Substitutions in an antibody Fv against a MoaD/ThiS family protein

The target, a MoaD/ThiS family protein: MKVKIKGVLHLKELIGNERELDIPENLKIGELLSCFLPQLKDLNSPMRILINGQSINFLNGMETLLKEGDEITFLPFATGG

The starting Fv, numbered sequentially along each chain: VH: QVQLVQSGAEVKKPGSSVKVSCKASGGTLRNYIISWVRQAPGQGLEWMGWILAKLGIVNYAQKFQGRVIITADESSNTAYMELNSLKSEDTAVYYCAKGPEFDSDWDSDDDYDILDIWGQGTMVTVSS VL: DIVLTQTPLSLPVSLGDQASISCRSSQSLVLSSGNSYLHWYLQKPGQSPKLLIYKASNRFSGVPDRFSGSGSGTDFTLKISRVEAEDLGVYFCSQNLDALLTTFGAGTKLELK

The two are predicted to dock like this:
Amino acid sequence: MKVKIKGVLHLKELIGNERELDIPENLKIGELLSCFLPQLKDLNSPMRILINGQSINFLNGMETLLKEGDEITFLPFATGG
Amino acid sequence: QVQLVQSGAEVKKPGSSVKVSCKASGGTLRNYIISWVRQAPGQGLEWMGWILAKLGIVNYAQKFQGRVIITADESSNTAYMELNSLKSEDTAVYYCAKGPEFDSDWDSDDDYDILDIWGQGTMVTVSS
Amino acid sequence: DIVLTQTPLSLPVSLGDQASISCRSSQSLVLSSGNSYLHWYLQKPGQSPKLLIYKASNRFSGVPDRFSGSGSGTDFTLKISRVEAEDLGVYFCSQNLDALLTTFGAGTKLELK
């Protein structure tokens, strides 16, 4: 199945503007991160993870199952806001 | 101690295909990201892609998309790389290499960003 | 794409010399933690590559302490304090900051004068 990932602001250097991944069905967001983006563990600043515009904190967190066509956005926290 | 043992050298004609095997011993292959890297004579290293059999994930370098097929057979503890539509430019030594054991838990401290064990290499020669 | 440029491409030495090999990245490899995702491999004649240094400065298990890595961000150096015959071969830097696209430098051949 296909999903899209993108980084915003400085996370674009790690993740890119928009990339399509071909992944197995029932892959969890935590598994996708560990496999494709393990370097994100090594950030000092927290980040937000959105699936189709919704924070994973309002879903099942890192256990959230991905679906065909999902768009996953990685955002830094705003430091001034 | 994990070891990766590759299949023997092959001589191929242009337009044919080659399938190189990479058998793991001392560890369970499905638990590792297995990468494929090639080296043309007198040239540097070129990454081709990787497989993680545990999750059924395969990733290919854009240059090889459409020509390379990376698979794993868990029952034989063996990964495979198949390169189709061979050209003389594909003459190279083909290596498999592994990262550390994969842990799907995001909270794990595992380091997945190195290739710590390499196979001995498989020479593939493409000539008419 | 992240391009790694190694200099020199060939480095003639005498045994016992100090050696210094440079790797420059087209973009920063350092994360806010201070870790740089730059690694060094040695390929001895007729052998497969072997990991020497990971994350710019960490020696892999069994690597002698005459090997040291330094640098951060875009500029990295591998140093050998006293070259031994077993150190001869081709040194590659590698980056995997982007796990979807691993790249290698062109290599530096360490050889006898």
């Amino acid at each position: 199945m296909k999903v899209k990932i993108k980084g915003v602001l400085h996370l674009k250097e790690l993740i890119g503007n928009e990339r399509e991944l071909d992944i197995p069905e029932n892959l969890k967001i935590g598994e996708l991160l560990s496999c494709f983006l393990p370097q994100l563990k090594d950030l000092n600043s927290p980040m937000r993870i959105l699936i189709n515009g919704q924070s994973i904190n309002f879903l099942n967190g890192m256990e959230t199952l991905l679906k065909e066509g999902d768009e996953i956005t990685f955002l830094p926290f705003a430091t001034g806001g | 101690q994990v070891q990766l043992v590759q299949s023997g050298a092959e001589v191929k004609k242009p337009g044919s295909s080659v399938k190189v095997s990479c058998k793991a011993s001392g560890g369970t292959l499905r638990n590792y990201i297995i990468s494929w890297v090639r080296q043309a004579p007198g040239q540097g290293l070129e990454w081709m892609g990787w497989i993680l059999a545990k999750l059924g994930i395969v990733n290919y370098a854009q240059k090889f998309q459409g020509r390379v097929i990376i698979t794993a057979d868990e029952s034989s503890n063996t990964a495979y790389m198949e390169l189709n539509s061979l050209k003389s430019e594909d003459t190279a030594v083909y290596y498999c290499a592994k990262g550390p054991e994969f842990d799907s838990d995001w909270d794990s401290d595992d380091d997945y960003d190195i290739l710590d064990i390499w196979g001995q290499g498989t020479m593939v020669t493409v000539s008419s | 794409d992240i391009v790694l440029t190694q200099t020199p491409l060939s480095l003639p030495v005498s045994l016992g010399d100090q050696a210094s090999i440079s790797c420059r990245s087209s973009q920063s490899l350092v994360l806010s933690s201070g870790n740089s995702y730059l690694h060094w491999y040695l390929q001895k004649p007729g052998q497969s590559p072997k990991l020497l240094i990971y994350k710019a400065s960490n020696r892999f298990s069994g690597v002698p302490d005459r090997f040291s890595g330094s640098g951060s961000g875009t500029d990295f150096t591998l140093k050998i304090s006293r070259v031994e015959a077993e150190d001869l071969g081709v040194y590659f830097c590698s980056q995997n900051l982007d796990a979807l696209l691993t790249t290698f430098g062109a290599g530096t051949k360490l050889e006898l004068k």

All structures and outcomes described here came from computational prediction, not measurement, and may not reflect real binding.

The first round tried heavy S108L, which lowered the predicted affinity relative to the starting design, our initial reference. In CDR-H3, the serine had made a backbone hydrogen bond to target K41. The variant could not be placed reliably, so its contacts are unknown, although a bulky hydrophobic side chain may have disturbed the loop that presented this bond.

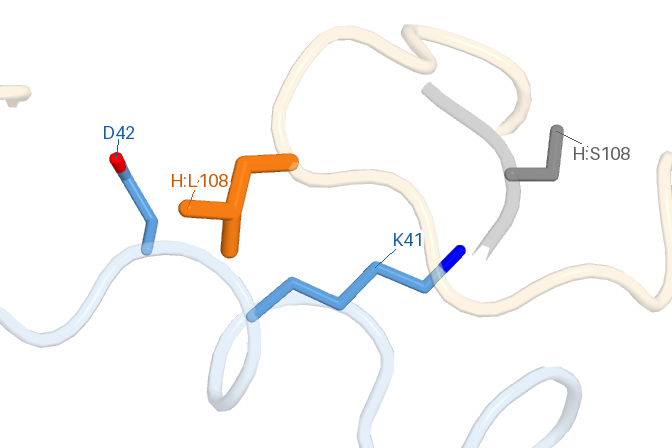
Heavy S108L, overlaid on the earlier pose near target K41 and D42, with the old side chain gray, the new one orange and target residues blue. Each close-up shows one of several predicted models, with close polar atoms joined by dashes; the text follows the consensus of the predictions, so the two can differ.

With heavy L52V+I57V, predicted binding improved, and this variant became the reference. Both positions lie in CDR-H2. Heavy L52 had only grazed target C35, whereas valine packed against it, and heavy V57 kept the isoleucine's contacts with target P24, L27, C35 and F36. Heavy Y112 also reached target P38. Smaller side chains may have let the loop settle closer, but neither substitution was tested alone.

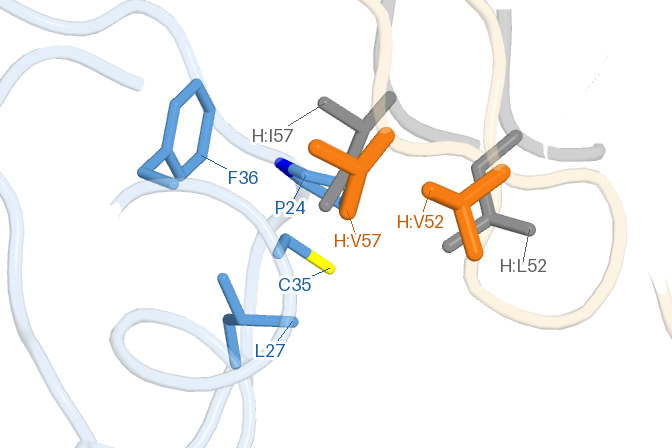
Heavy L52V+I57V with target P24, L27, C35 and F36.

The predicted consequence of heavy V52I+F102M was greatly weakened binding, and the pair was dropped. Heavy V52 had rested on target C35, and heavy F102, in CDR-H3, on target S34 and C35. The variant gave no dependable pose. Crowding by the extra methyl group and loss of the flat aromatic ring were both plausible causes.

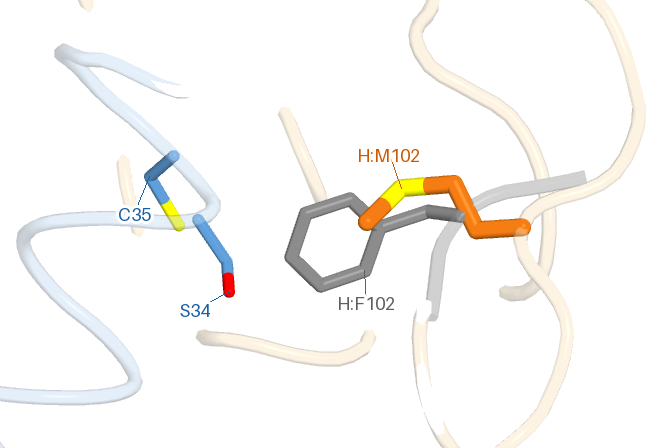
Heavy F102M, overlaid on the earlier pose beside target S34 and C35.

For heavy I33R, the computed binding was much tighter, making it the new reference. The isoleucine in CDR-H1 had made no consistent contact, while arginine hydrogen-bonded to the backbone of target C35. That residue lies near the end of a helix, where exposed carbonyls suit a long, positively charged donor. This probably accounted for the gain, which came despite heavy Y112 losing target P38.

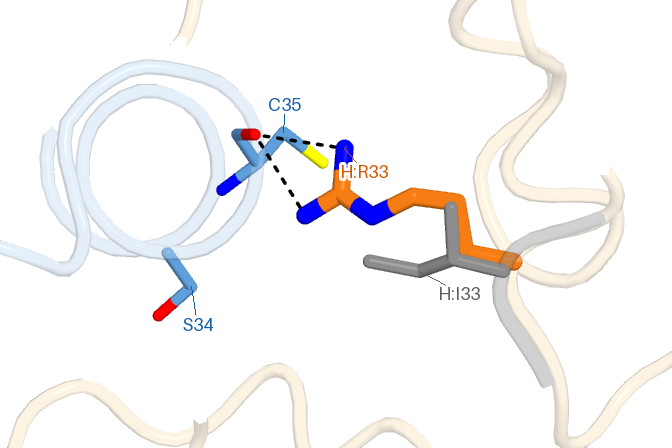
Heavy I33R with target S34 and C35.

Heavy W106Y + light S32W was expected to make a poorer binder and was not kept. In CDR-H3, the tryptophan had covered target G30, L33, S34, L40, K41 and M62. Tyrosine hydrogen-bonded to target S34 and K41 but no longer packed on G30 or S34. In CDR-L1, light W32 lay against target H10 and L43, keeping only the backbone bond of the serine's contacts with target N44. Light L31 and S33 also lost contacts with target D42. New interactions, including a salt bridge from heavy D111 to target K41, apparently did not compensate.

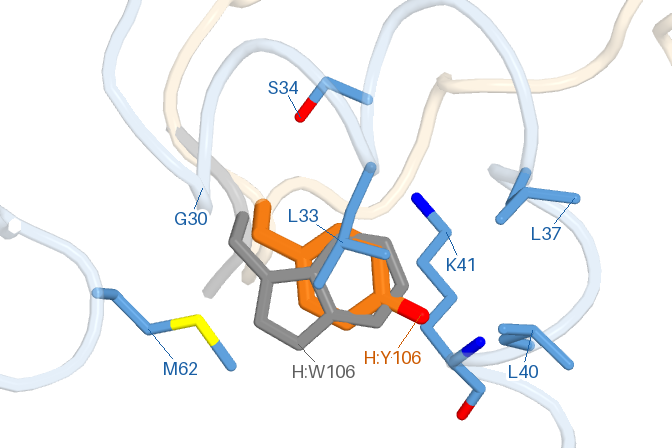
Heavy W106Y with target G30, L33, S34, L37, L40, K41 and M62.

The heavy W50M variant was predicted to bind far worse, so the tryptophan stayed. Its ring, in CDR-H2, had packed against target C35 and F36, which methionine hardly reached. An extra bond from heavy R33 to the backbone of target S34 did not rescue it. I take this to mean that the patch needed a broad, rigid surface as well as hydrophobicity.

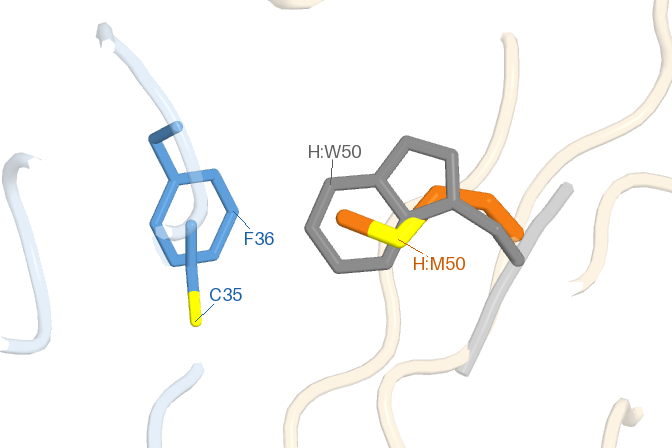
Heavy W50M with target C35 and F36.

Heavy W106A + light S33N was predicted to have lower affinity than the reference and was set aside. Of the tryptophan's extensive contacts, alanine retained only target M62. In CDR-L1, light N33 still bonded to the backbone of target D42 and added packing on target L43, but lost the serine's bond to the D42 side chain. Neighbouring loop contacts thinned, and although heavy D111 again paired with target K41, heavy D109 came close to the like-charged target D42. Either substitution could have contributed.

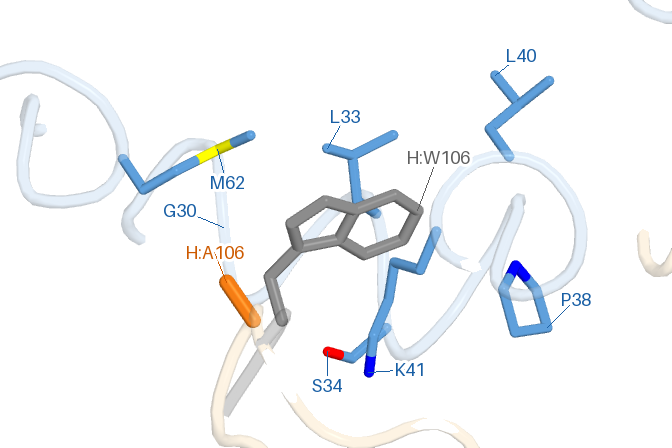
Heavy W106A with target G30, L33, S34, P38, L40, K41 and M62.

With heavy R33P, predicted binding was severely impaired, and arginine was retained. Proline made no lasting target contact, so the bond to the backbone of target C35 disappeared, as did the packing of heavy V52 on that residue. Like the original isoleucine, proline has no side-chain donor, which supported the idea that this bond mattered.

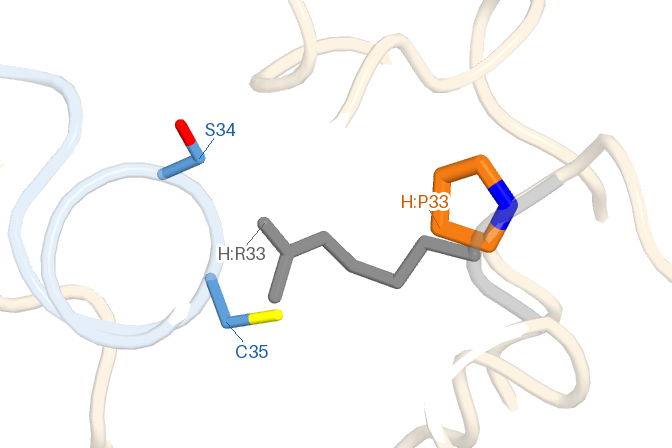
Heavy R33P with target S34 and C35.

The expected consequence of heavy N59D was weakened binding, leaving the reference unchanged. Asparagine and aspartate both packed on target F36 from CDR-H2, so the contacts did not explain the result. Burying a negative charge beside an aromatic ring may have cost more than burying a neutral amide.

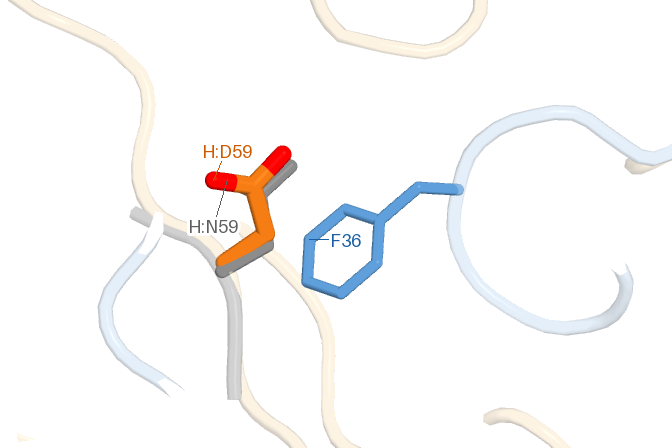
Heavy N59D with target F36.

Light S32P+L100W gave tighter computed binding and became the reference. In CDR-L3, tryptophan kept the leucine's contacts with target R19, L21 and F36 and extended to target I5. Proline gave up the serine's side-chain bond to target N44, but kept the backbone bond and packing there and added target L43. Light S33 now bonded to target D42 backbone to backbone, while light D98 lost its salt bridge with target R19. Fuller hydrophobic packing and a stiffer CDR-L1 could each have helped.

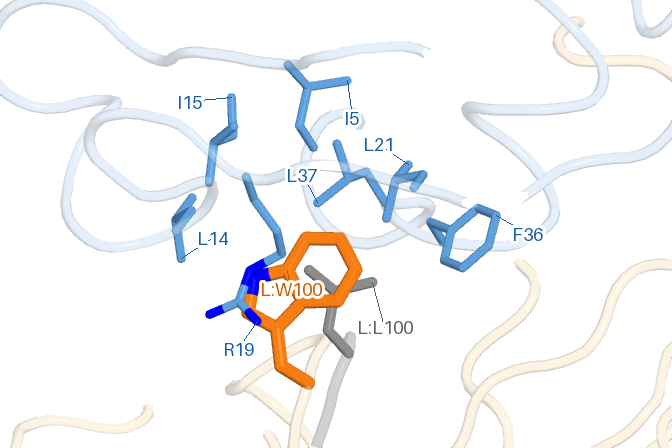
Light L100W with target I5, L14, I15, R19, L21, F36 and L37.

Light P32Y was modelled as a poorer binder than this reference and was discarded. Tyrosine still touched target L43 and both packed on and hydrogen-bonded to target H10, but it lost the proline's hold on target N44. Light S33 also lost its bonds to target D42, and light N35 its packing there. As with the earlier tryptophan at this position, reaching H10 seemed to come at the expense of the loop's grip on D42.

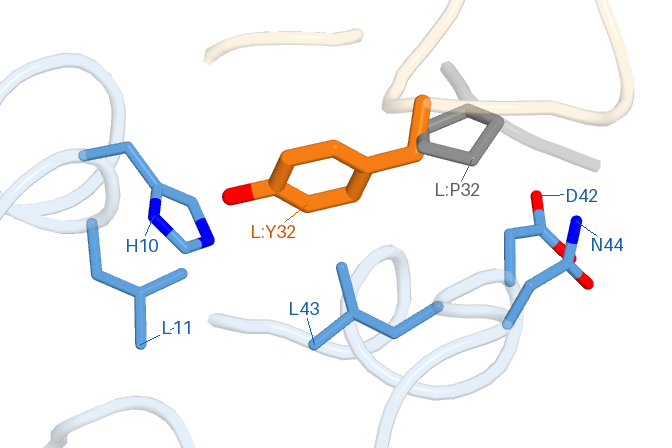
Light P32Y with target H10, L11, D42, L43 and N44.

The heavy D109P + light S33Q variant was predicted to bind worse and was not carried forward. Neither residue at heavy 109, in CDR-H3, made steady contact with the target. Glutamine spread over target D42, L43 and N44 and bonded to the D42 backbone but, like asparagine before it, missed the carboxylate. Backbone bonds from heavy W106 to target K41 and from light P32 to target N44 also went. The longer side chain, or a proline reshaping CDR-H3, could have been responsible.

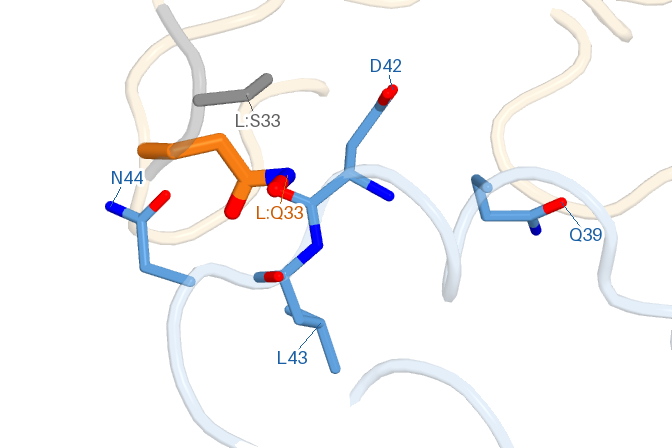
Light S33Q with target Q39, D42, L43 and N44.

Heavy L55I lowered the predicted affinity a great deal, so leucine remained. In CDR-H2, isoleucine kept the leucine's packing on target L27 and E31 and even added target C35, so the contacts offered no explanation. Branching nearer the backbone may have strained the loop.

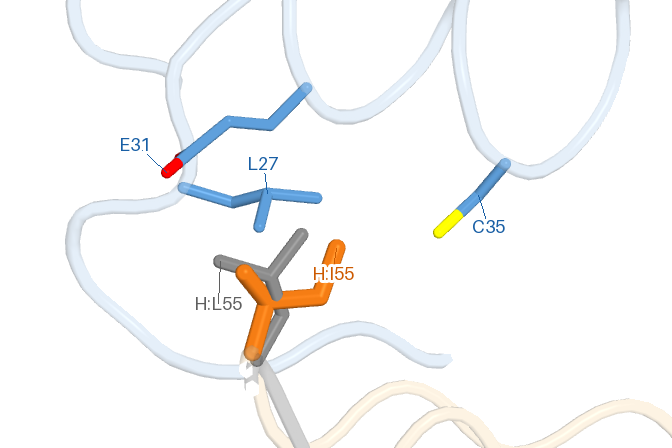
Heavy L55I with target L27, E31 and C35.

With light A99P, predicted binding improved, and the variant became the reference. The alanine in CDR-L3 had merely brushed target F36, L37 and Q39, whereas proline packed against target L14, L37 and Q39. Light L31 gained target L43, and light N96 formed a backbone bond to target Q39. The ring probably filled a small gap while steadying the loop.

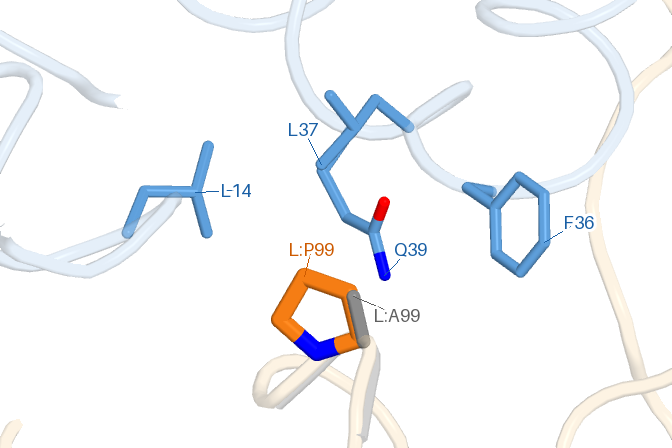
Light A99P with target L14, F36, L37 and Q39.

The predicted consequence of heavy L55R + light W100D was greatly weakened binding, and the reference stood. Heavy L55 had packed on target L27 and E31. Light W100 had by then covered target I5, R19, L21, F36 and L37 and hydrogen-bonded to the backbone of target I15. No trustworthy pose emerged. Although each new charge had an opposite charge nearby, on target E31 or R19, both replaced hydrophobic packing, which may have been the greater loss.

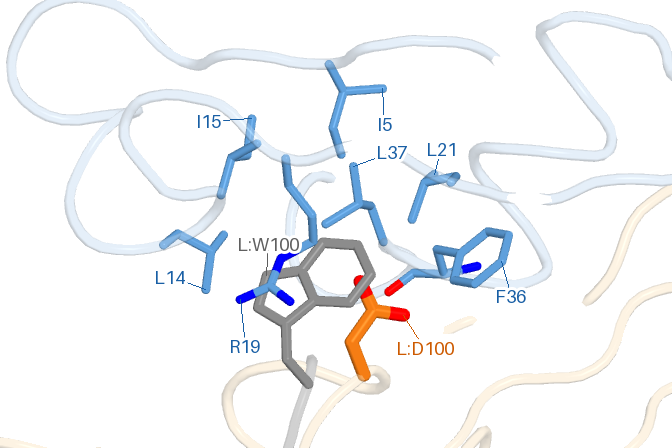
Light W100D, overlaid on the earlier pose among target I5, L14, I15, R19, L21, F36 and L37.

The best design overall carried heavy I33R+L52V+I57V and light S32P+A99P+L100W. It had a confidently modelled interface and was predicted to bind far better than the starting Fv.

Its sequence: VH: QVQLVQSGAEVKKPGSSVKVSCKASGGTLRNYRISWVRQAPGQGLEWMGWIVAKLGVVNYAQKFQGRVIITADESSNTAYMELNSLKSEDTAVYYCAKGPEFDSDWDSDDDYDILDIWGQGTMVTVSS VL: DIVLTQTPLSLPVSLGDQASISCRSSQSLVLPSGNSYLHWYLQKPGQSPKLLIYKASNRFSGVPDRFSGSGSGTDFTLKISRVEAEDLGVYFCSQNLDPWLTTFGAGTKLELK

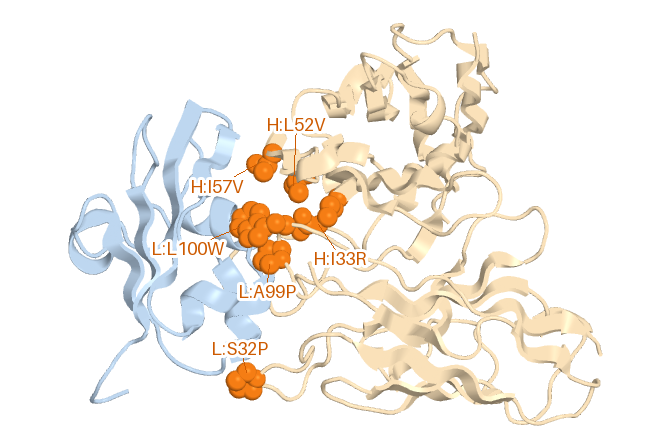
The final complex, with the target pale blue, the binder pale orange and the side chains that differ from the start as orange spheres.

Taken together, the predictions favored close hydrophobic packing around target C35 and F36, with a broad aromatic at heavy 50, leucine at heavy 55 and neutral asparagine at heavy 59. Arginine at heavy 33, bonding to the backbone of target C35, gave the largest gain from a single substitution, and proline at light 99 helped beside target L14, L37 and Q39. The best design also had valines at heavy 52 and 57, phenylalanine at heavy 102, and tryptophans at heavy 106 and light 100 covering separate, largely hydrophobic patches, although these positions were only ever changed in pairs.

Around target K41 to N44, the predictions favored compact residues that preserved the hydrogen bonds: serine at heavy 108 and, with less direct support, proline at light 32 and serine at light 33. They argued against bulky aromatics at light 32, smaller replacements for the interface aromatics, and charges in place of packing side chains. Even a conservative change such as heavy L55I could be costly, and an added contact was no guarantee of better predicted binding.